# Editing a minibinder against a Sporolactobacillus phage protein

A phenylalanine on an exposed β-strand sat at the centre of this site, with other aromatic rings nearby and charged residues around the rim. The target was a phage protein from Sporolactobacillus, possibly a single domain of it, and the binder was a 69-residue miniprotein. All structures and binding outcomes here were predicted by computer, and none was measured.

Target sequence: MKTLTFKGEEFQAEKIIKTDSEVMGLVGSTVIFSFRGITDFSKFTLADGAEFDAEPASEEQQQIAEILLEQAKMKQDIATLKEASAGA

Starting binder: NNKKEVTLEIDVDRTKDGVVLRSIIEIKDGGDTRYVVYRVTLPASASNEEIGDAIQEAIKNYRRVRRAA

Backbone model:
């Protein structure tokens, strides 16, 4: 387990992947946290001298990013629909 | 039931009208899934520090939701 730290907040995951635009934490194959659209990832640090899991080779990175993006997109769509149904 | 799964997704979207921060928290509790959506809009001129503070507030909200779940 690795620990991601941001402004004193801590997140734990088995793998923590950082790209140019996203930091995500995985347990098994499940993304348990993701941060997108952040321009200054220098404030996201790992505890105990751990390193971010390297971006995969460019082709594999693209495939992984597409899968995770679709998962996040589906979760976001579901949340929007439920919010519209409950809140409206 | 101690097998609740709570996931957090934070998306910062910079638009011409402002910086939109969206936080989606998914809570799986047994067979039930529910979502907590948190959104704040900052001025388009918001600094990286101001955006970072908004992210921290979303994380604090996530922690409150996780503890209550």
């Amino acid at each position: 387990m690795k620990t991601l730290t941001f402004k004193g907040e801590e997140f734990q995951a088995e793998k923590i992947i950082k790209t140019d635009s996203e930091v995500m934490g995985l347990v098994g194959s499940t993304v348990i946290f993701s941060f997108r659209g952040i321009t200054d990832f220098s404030k996201f640090t790992l505890a105990d001298g751990a390193e971010f899991d390297a971006e995969p080779a460019s082709e594999e990175q693209q495939q992984i990013a597409e899968i995770l993006l679709e998962q996040a997109k589906m979760k976001q769509d579901i949340a929007t629909l439920k919010e519209a149904s409950a809140g409206a | 039931n101690n097998k609740k799964e709570v996931t957090l997704e934070i998306d910062v979207d910079r638009t011409k009208d402002g910086v939109v921060l969206r936080s989606i928290i998914e809570i799986k509790d047994g067979g039930d899934t529910r979502y907590v959506v948190y959104r704040v809009t900052l001025p388009a001129s918001a600094s990286n520090e101001e955006i970072g503070d908004a992210i921290q507030e979303a994380i604090k909200n996530y922690r409150r939701v996780r503890r209550a779940a």

The binder's first strand paired with the target's strand from Ile32 to Arg36, which included the central Phe35. The binder's helix lay across target Phe6, Lys7, Glu9 and Phe11. Each variant was made from, and compared with, the best design so far, called the current lead.

## D11P/D53Q/I59V/R63M

Binder Asp11 grazed target Arg36, while Asp53 and Arg63 formed salt bridges with target Lys7 and Glu9. Binder Ile59 packed against target Phe6, Glu9, Phe11 and Phe35.

The predicted binding call was a large loss, and no reliable complex emerged. Proline may have distorted the pairing strand, but the variant also removed two charges and shortened a central hydrophobic side chain.

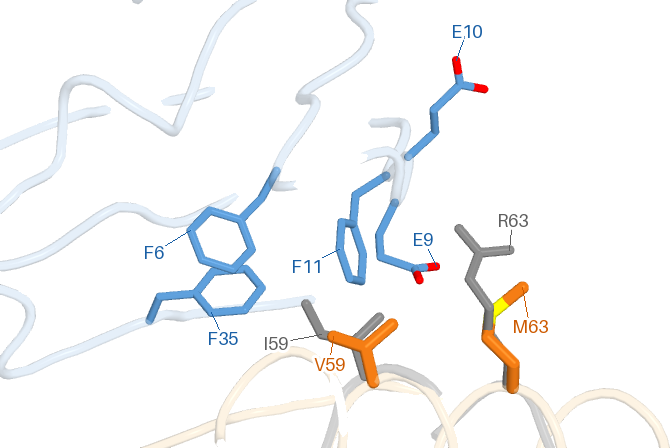
I59V/R63M overlaid on the lead's pose, with old side chains gray, new ones orange, and target Phe6, Glu9, Phe11 and Phe35 blue. These views use one predicted model apiece and draw its polar contacts as dashes; the text goes by what most predictions agree on, which may be fewer bonds.

## E49D/Q56L

Binder Glu49 brushed target Lys43. Binder Gln56 lay against target Lys7 and hydrogen-bonded to its backbone.

The computed verdict was essentially unchanged binding, so the lead stayed. Asp49 formed a salt bridge with target Lys43, while Leu56 gave up the hydrogen bond and packed against target Lys7 and Glu9. These changes may have offset each other.

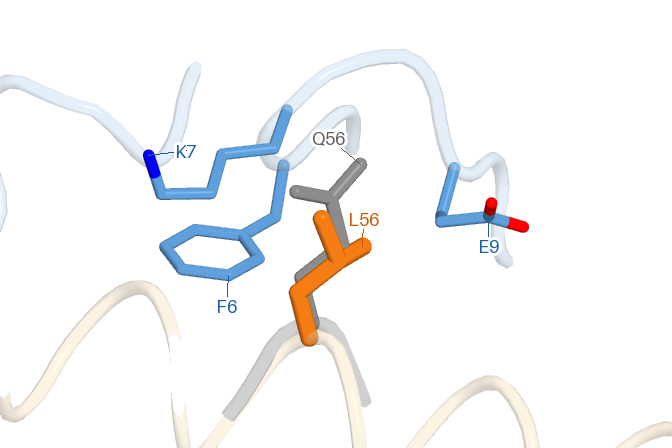
Q56L beside target Phe6, Lys7 and Glu9.

## I10M/E49W/I55Q/R63M

Binder Ile10 paired with the backbone of target Ser34 and Arg36 and rested on Phe35. Binder Ile55 touched target Phe6 and Ile38, Glu49 grazed target Lys43, and Arg63 bridged to target Glu9.

Predicted binding worsened sharply, leaving no dependable pose. A polar glutamine among hydrophobic residues was one plausible cause, and the loss of charge at 63 another.

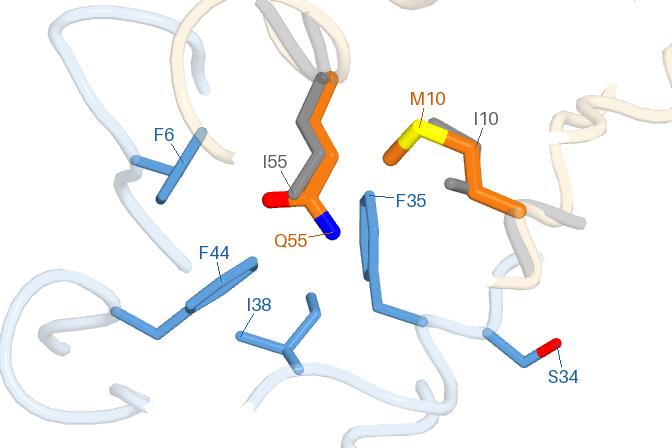
I10M/I55Q overlaid on the lead's pose near target Phe6, Phe35 and Ile38.

## T33V/Y35F

Both edits lay in the binder's third strand, where Thr33 had no steady partner and Tyr35 touched target Ile78.

Carrying them, the binder was expected to attach about as firmly, and they were not kept. Binder Val33 stayed clear of the target and Phe35 met target Lys75, suggesting that the tyrosine hydroxyl contributed little.

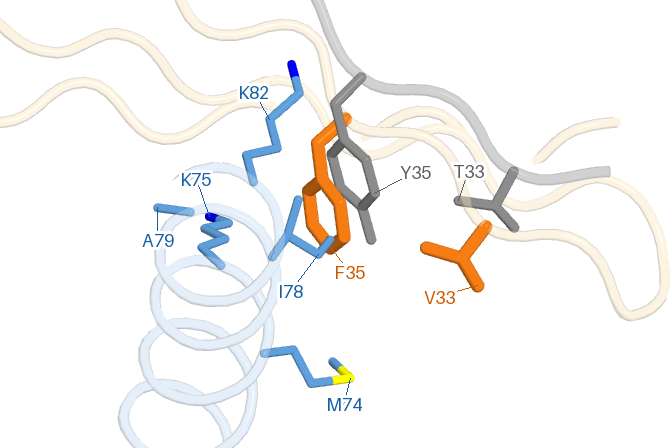
T33V/Y35F near target Lys75 and Ile78.

## E9Q/Y62M

Binder Glu9 lightly touched target Ser34 and Lys75, and the helix residue Tyr62 rested on target Phe11.

The predicted call was no real change, and the lead stood. Gln9 grazed target Ser34 and Leu68, while Met62 scarcely reached target Phe11. The aromatic pairing at 62 therefore seemed dispensable.

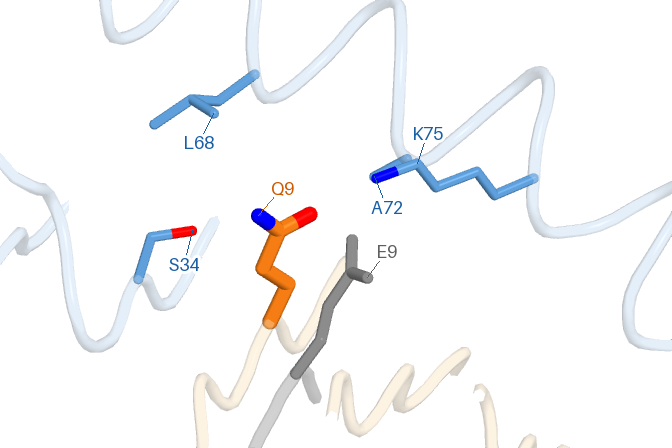
E9Q with target Ser34, Leu68 and Lys75.

## D11E/R22T/T33E/D53W

Binder Asp53 bridged to target Lys7, and Asp11 brushed target Arg36. Binder Arg22 and Thr33 had no lasting target contacts.

The modelled verdict was greatly reduced binding, without a trustworthy pose. Tryptophan could not supply the charge that paired with target Lys7, though the three strand edits might also have unsettled the binder's sheet.

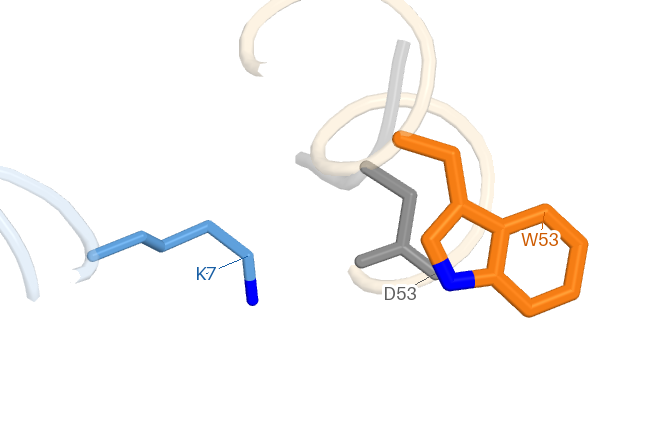
D53W overlaid on the lead's pose beside target Lys7.

## R22V/N48T/I59V/R63V

Binder Arg22 stood clear of the target, and Asn48 skimmed target Thr39 and Asp40. Binder Ile59 sat among the target's phenylalanines, with Arg63 bridging to target Glu9.

Computed binding fell steeply, and the binder could not be placed with confidence. As in the first variant, position 59 shrank and 63 lost its charge, making both suspects. Valine also tends to suit helices poorly.

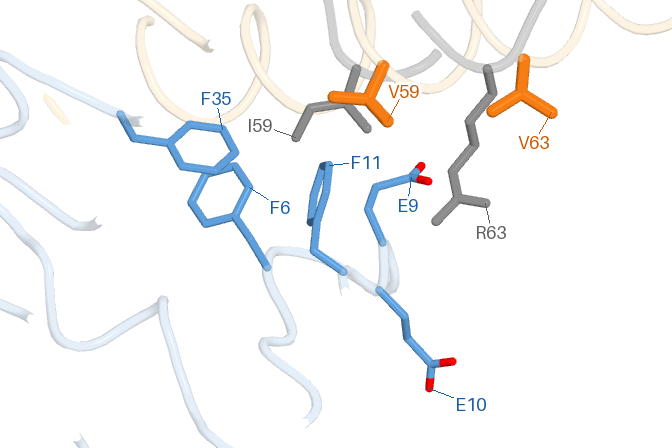
I59V/R63V overlaid on the lead's pose near target Glu9, Phe11 and Phe35.

## E9R/I10E/R14K/Y35A

Binder Ile10 lay on target Phe35, and binder Tyr35 on target Ile78. Binder Glu9 grazed target Ser34 and Lys75, while Arg14 grazed target Thr39.

With these edits, the binder was predicted to attach far less firmly, in no reliable pose. Glu10 would have pressed a charge against an aromatic face, a likely but unisolated cause.

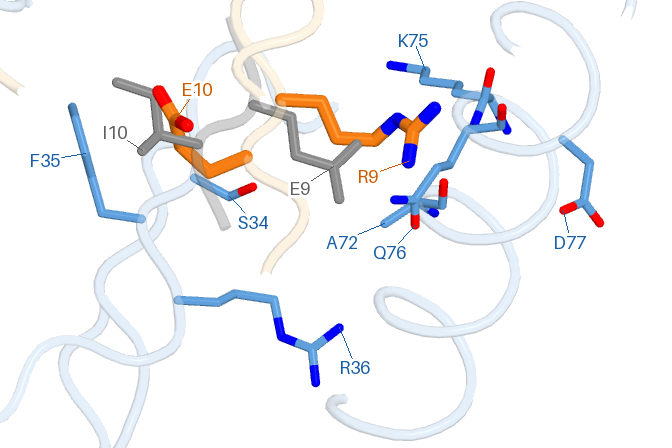
E9R/I10E overlaid on the lead's pose near target Ser34, Phe35 and Arg36.

## L8D/Y35L/I55L/Q56E

Binder Leu8 paired with the backbone of target Ile32 and Ser34 and packed against Phe11 and Phe35. Binder Tyr35 touched target Ile78, Ile55 met target Phe6 and Ile38, and Gln56 bonded to target Lys7.

The computed call was a heavy loss, with no credible complex. Aspartate is costly to bury and a poor strand former, so L8D was the most obvious suspect.

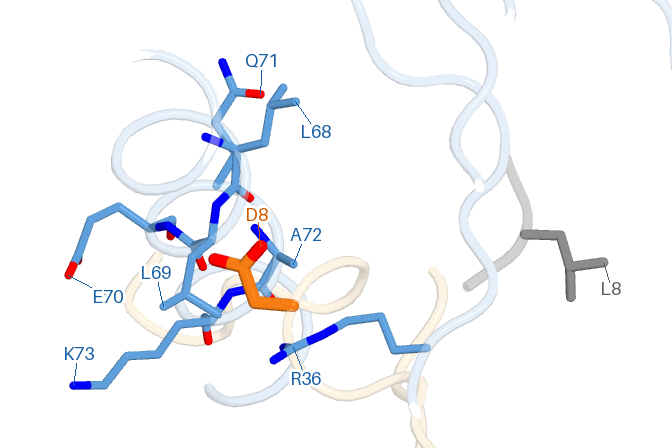
L8D overlaid on the lead's pose, with target Arg36 and Leu68 through Lys73.

## V12I/R63K

Binder Val12 made a backbone hydrogen bond with target Arg36 and touched Gly37. Binder Arg63 bridged to target Glu9.

The predicted verdict was improved binding, and this variant became the current lead. Ile12 retained valine's contacts, while Lys63 kept the salt bridge and added a hydrogen bond to the backbone of target Glu10. Binder Arg14 also settled against target Thr39. Both edits preserved their chemistry and perhaps refined the fit, though neither was tested alone.

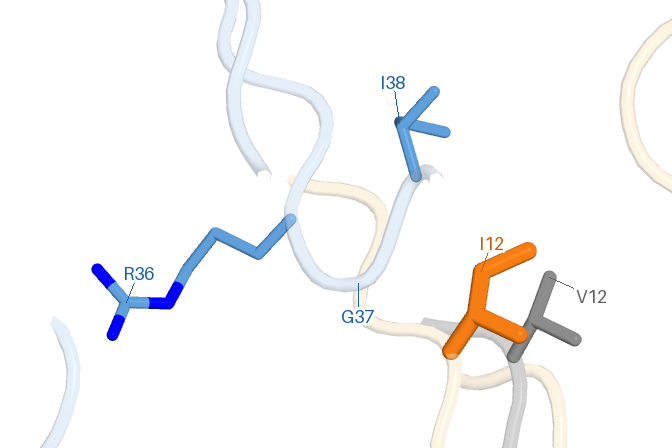
V12I beside target Arg36, Gly37 and Ile38.

## E9D/I10V/I12E/Y35Q

Binder Ile10 and Ile12 belonged to the strand pairing and touched target Phe35 and Gly37, respectively. Binder Glu9 grazed target Ser34 and Ala72, and Tyr35 grazed target Lys75.

Predicted binding worsened, and the edits were dropped. The pairing survived, Asp9 bridged to target Arg36, and Glu12 hydrogen-bonded to target Thr39. However, Gln35 had no steady partner and binder Leu8 lost target Phe11. The new polar contacts apparently did not repay the loss of hydrophobic bulk.

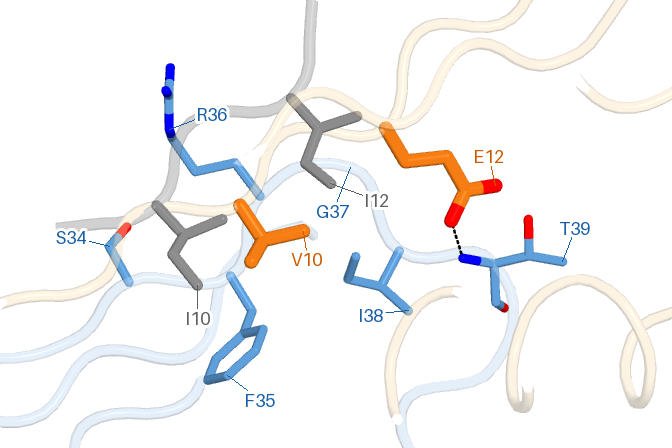
I10V/I12E along target Ser34 through Thr39.

## I12V/R22K/I55T

Binder Ile12 bonded to target Arg36 and touched Gly37, Arg22 brushed target Gln76, and Ile55 packed against target Phe6 and Phe35.

Carrying these edits, the binder was expected to attach less firmly, so the lead remained. Val12 and Thr55 kept the same partners, and Lys22 had none. The contacts explained little, though the smaller, more polar threonine may have suited the two rings less well.

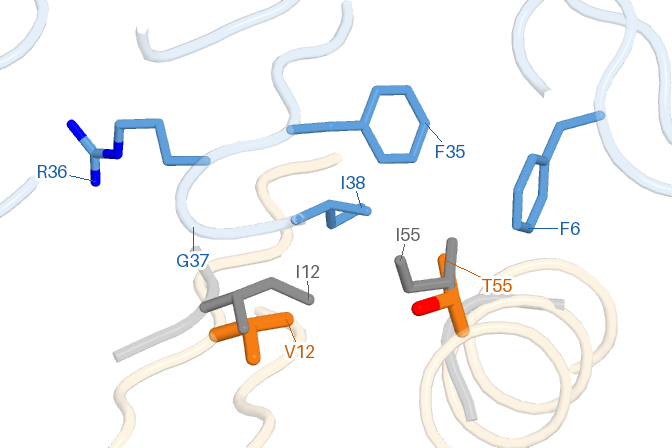
I12V/I55T near target Phe6, Phe35 and Gly37.

## G52H/I55M/Q56L

In the binder's helix, Gly52 scarcely reached target Phe6 and Lys7. Binder Ile55 lay on target Phe6 and Phe35, and Gln56 bonded to the backbone of target Lys7.

The predicted call was a gain, and all three edits were carried forward. His52 packed against target Phe6, Lys7, Asp40 and Lys43 and hydrogen-bonded to the Asp40 backbone. Met55 added target Ile38, while Leu56 kept only the packing on Lys7. A salt bridge between binder Glu49 and target Lys43 was lost. Since Q56L had appeared in a neutral variant, filling space at 52 and 55 seemed the likelier explanation.

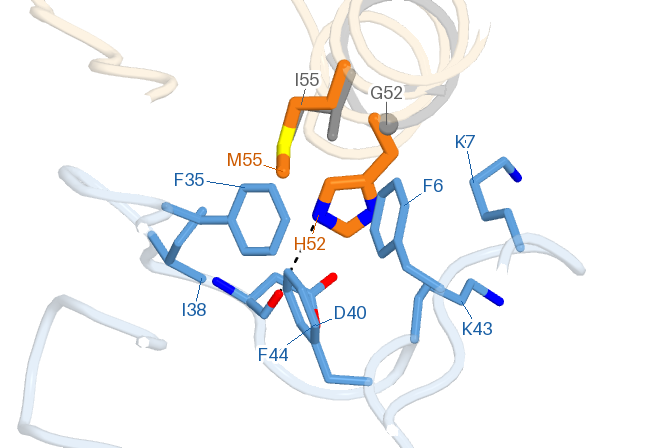
G52H/I55M among target Phe6, Lys7, Phe35, Ile38, Asp40 and Lys43.

## K3L/T33V/Y35R/A69Q

Binder Lys3 and Ala69 lay near the chain ends, and Thr33 and Tyr35 in the third strand. None steadily touched the target in the current lead.

The computed verdict was improved binding, making this the new lead. The replacements made no steady target contacts either, although binder Glu9 now packed against target Arg36. Any effect was presumably indirect, and the contacts did not explain it.

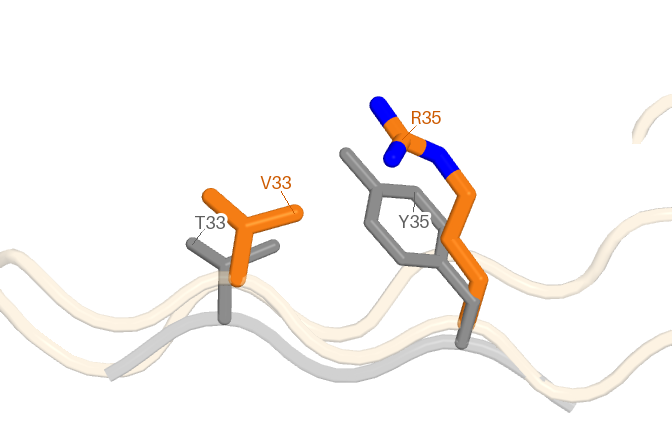
T33V/Y35R, with no target residue close enough to be drawn.

## L8S/D11Y/R14T/K63R

Binder Leu8 packed against target Phe11 and Phe35, and Asp11 grazed target Arg36. Binder Arg14 hydrogen-bonded to target Gly37 and Thr39, while Lys63 engaged target Glu9 and Glu10.

Modelled binding worsened greatly, and the variant was set aside. Ser8 kept its backbone bonds but lost both rings, and Thr14 lost its target contacts. Tyr11 packed against target Arg36, and Arg63 retained lysine's polar bonds. The losses at 8 and 14 were the probable cause, suggesting that strand pairing alone was insufficient.

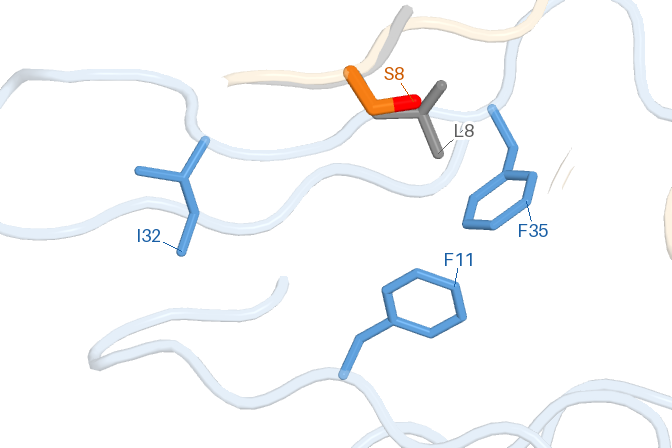
L8S with target Phe11, Ile32 and Phe35.

## T7V/I10M/D11W/M55Y

Binder Thr7, Ile10 and Asp11 met target Ile32, Phe35 and, lightly, Arg36. Binder Met55 packed against target Phe6, Phe35 and Ile38.

Carrying these edits, the binder was predicted to attach far less firmly, and the lead stayed. Val7 and Met10 kept their partners and Trp11 lay on target Arg36, but the pose shifted and Tyr55 reached only target Phe6. Its rigid ring may have been too bulky, although I10M had also appeared in an earlier large loss.

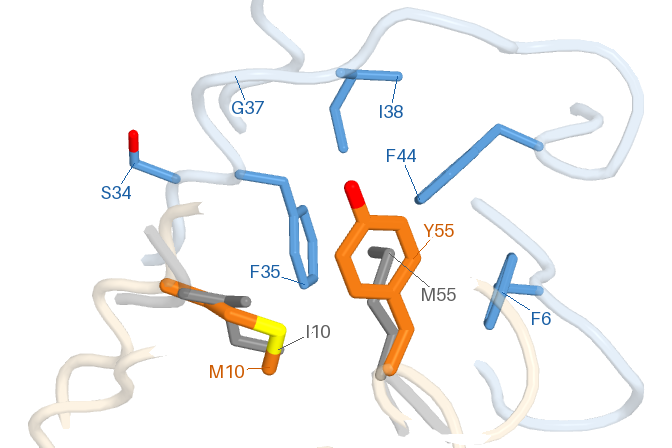
I10M/M55Y near target Phe6, Phe35 and Ile38, with the old binder overlaid on the new pose.

## T15S/K28R/K60R

Binder Thr15 and Lys28 had no steady target partners, and the helix residue Lys60 brushed target Glu9.

The predicted call was little change, so the edits were not kept. Ser15 and Arg28 stayed clear of the target. Arg60 gained a salt bridge with target Glu9 while binder Asp53 lost its bridge to target Lys7, perhaps an even exchange.

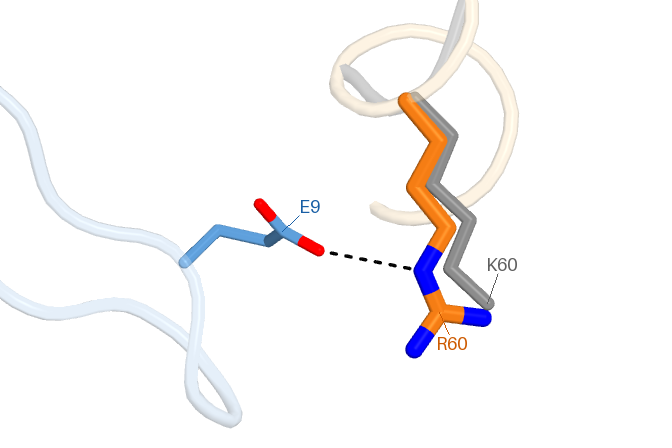
K60R beside target Glu9.

## The best design and what the target wanted

The best design combined V12I/R63K, G52H/I55M/Q56L and K3L/T33V/Y35R/A69Q. It was predicted to bind far better than the starting binder, through a confidently modelled interface.

Final binder: NNLKEVTLEIDIDRTKDGVVLRSIIEIKDGGDVRRVVYRVTLPASASNEEIHDAMLEAIKNYKRVRRAQ

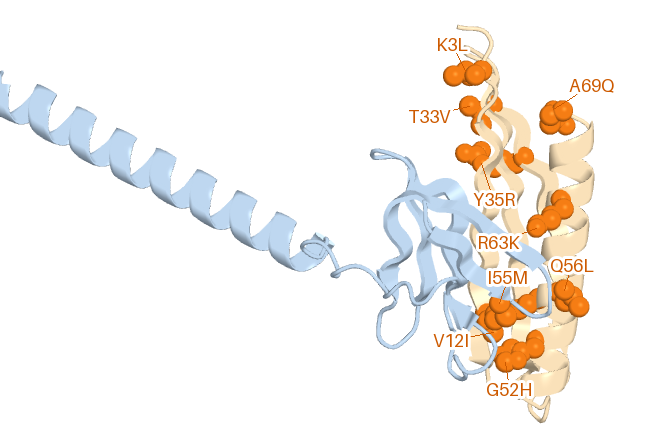
The whole final complex, with the target pale blue, the binder pale orange, and side chains that differ from the start as orange spheres.

Because the edits came in groups, each position's preference remained an inference. The predictions favored a binder strand paired with target Ile32 through Arg36, carrying hydrophobic Leu8, Ile10 and Ile12, with Arg14 reaching target Thr39. From the helix, they favored Ile59 and a flexible, nonpolar Met55 against the target's phenylalanines, with His52 filling the space toward target Asp40. At the rim, they favored a positive residue at binder position 63 facing target Glu9, while positions 35, 56 and 62 were tolerant.

The predictions argued against polar or charged side chains at binder positions 8, 10, 12 and 55, proline in the pairing strand, a large ring at 55, and shrinking 59 while neutralizing 63. Extra salt bridges did not reliably improve predicted binding, and the designs that fared best kept both the strand pairing and the hydrophobic cover over target Phe6, Phe11 and Phe35.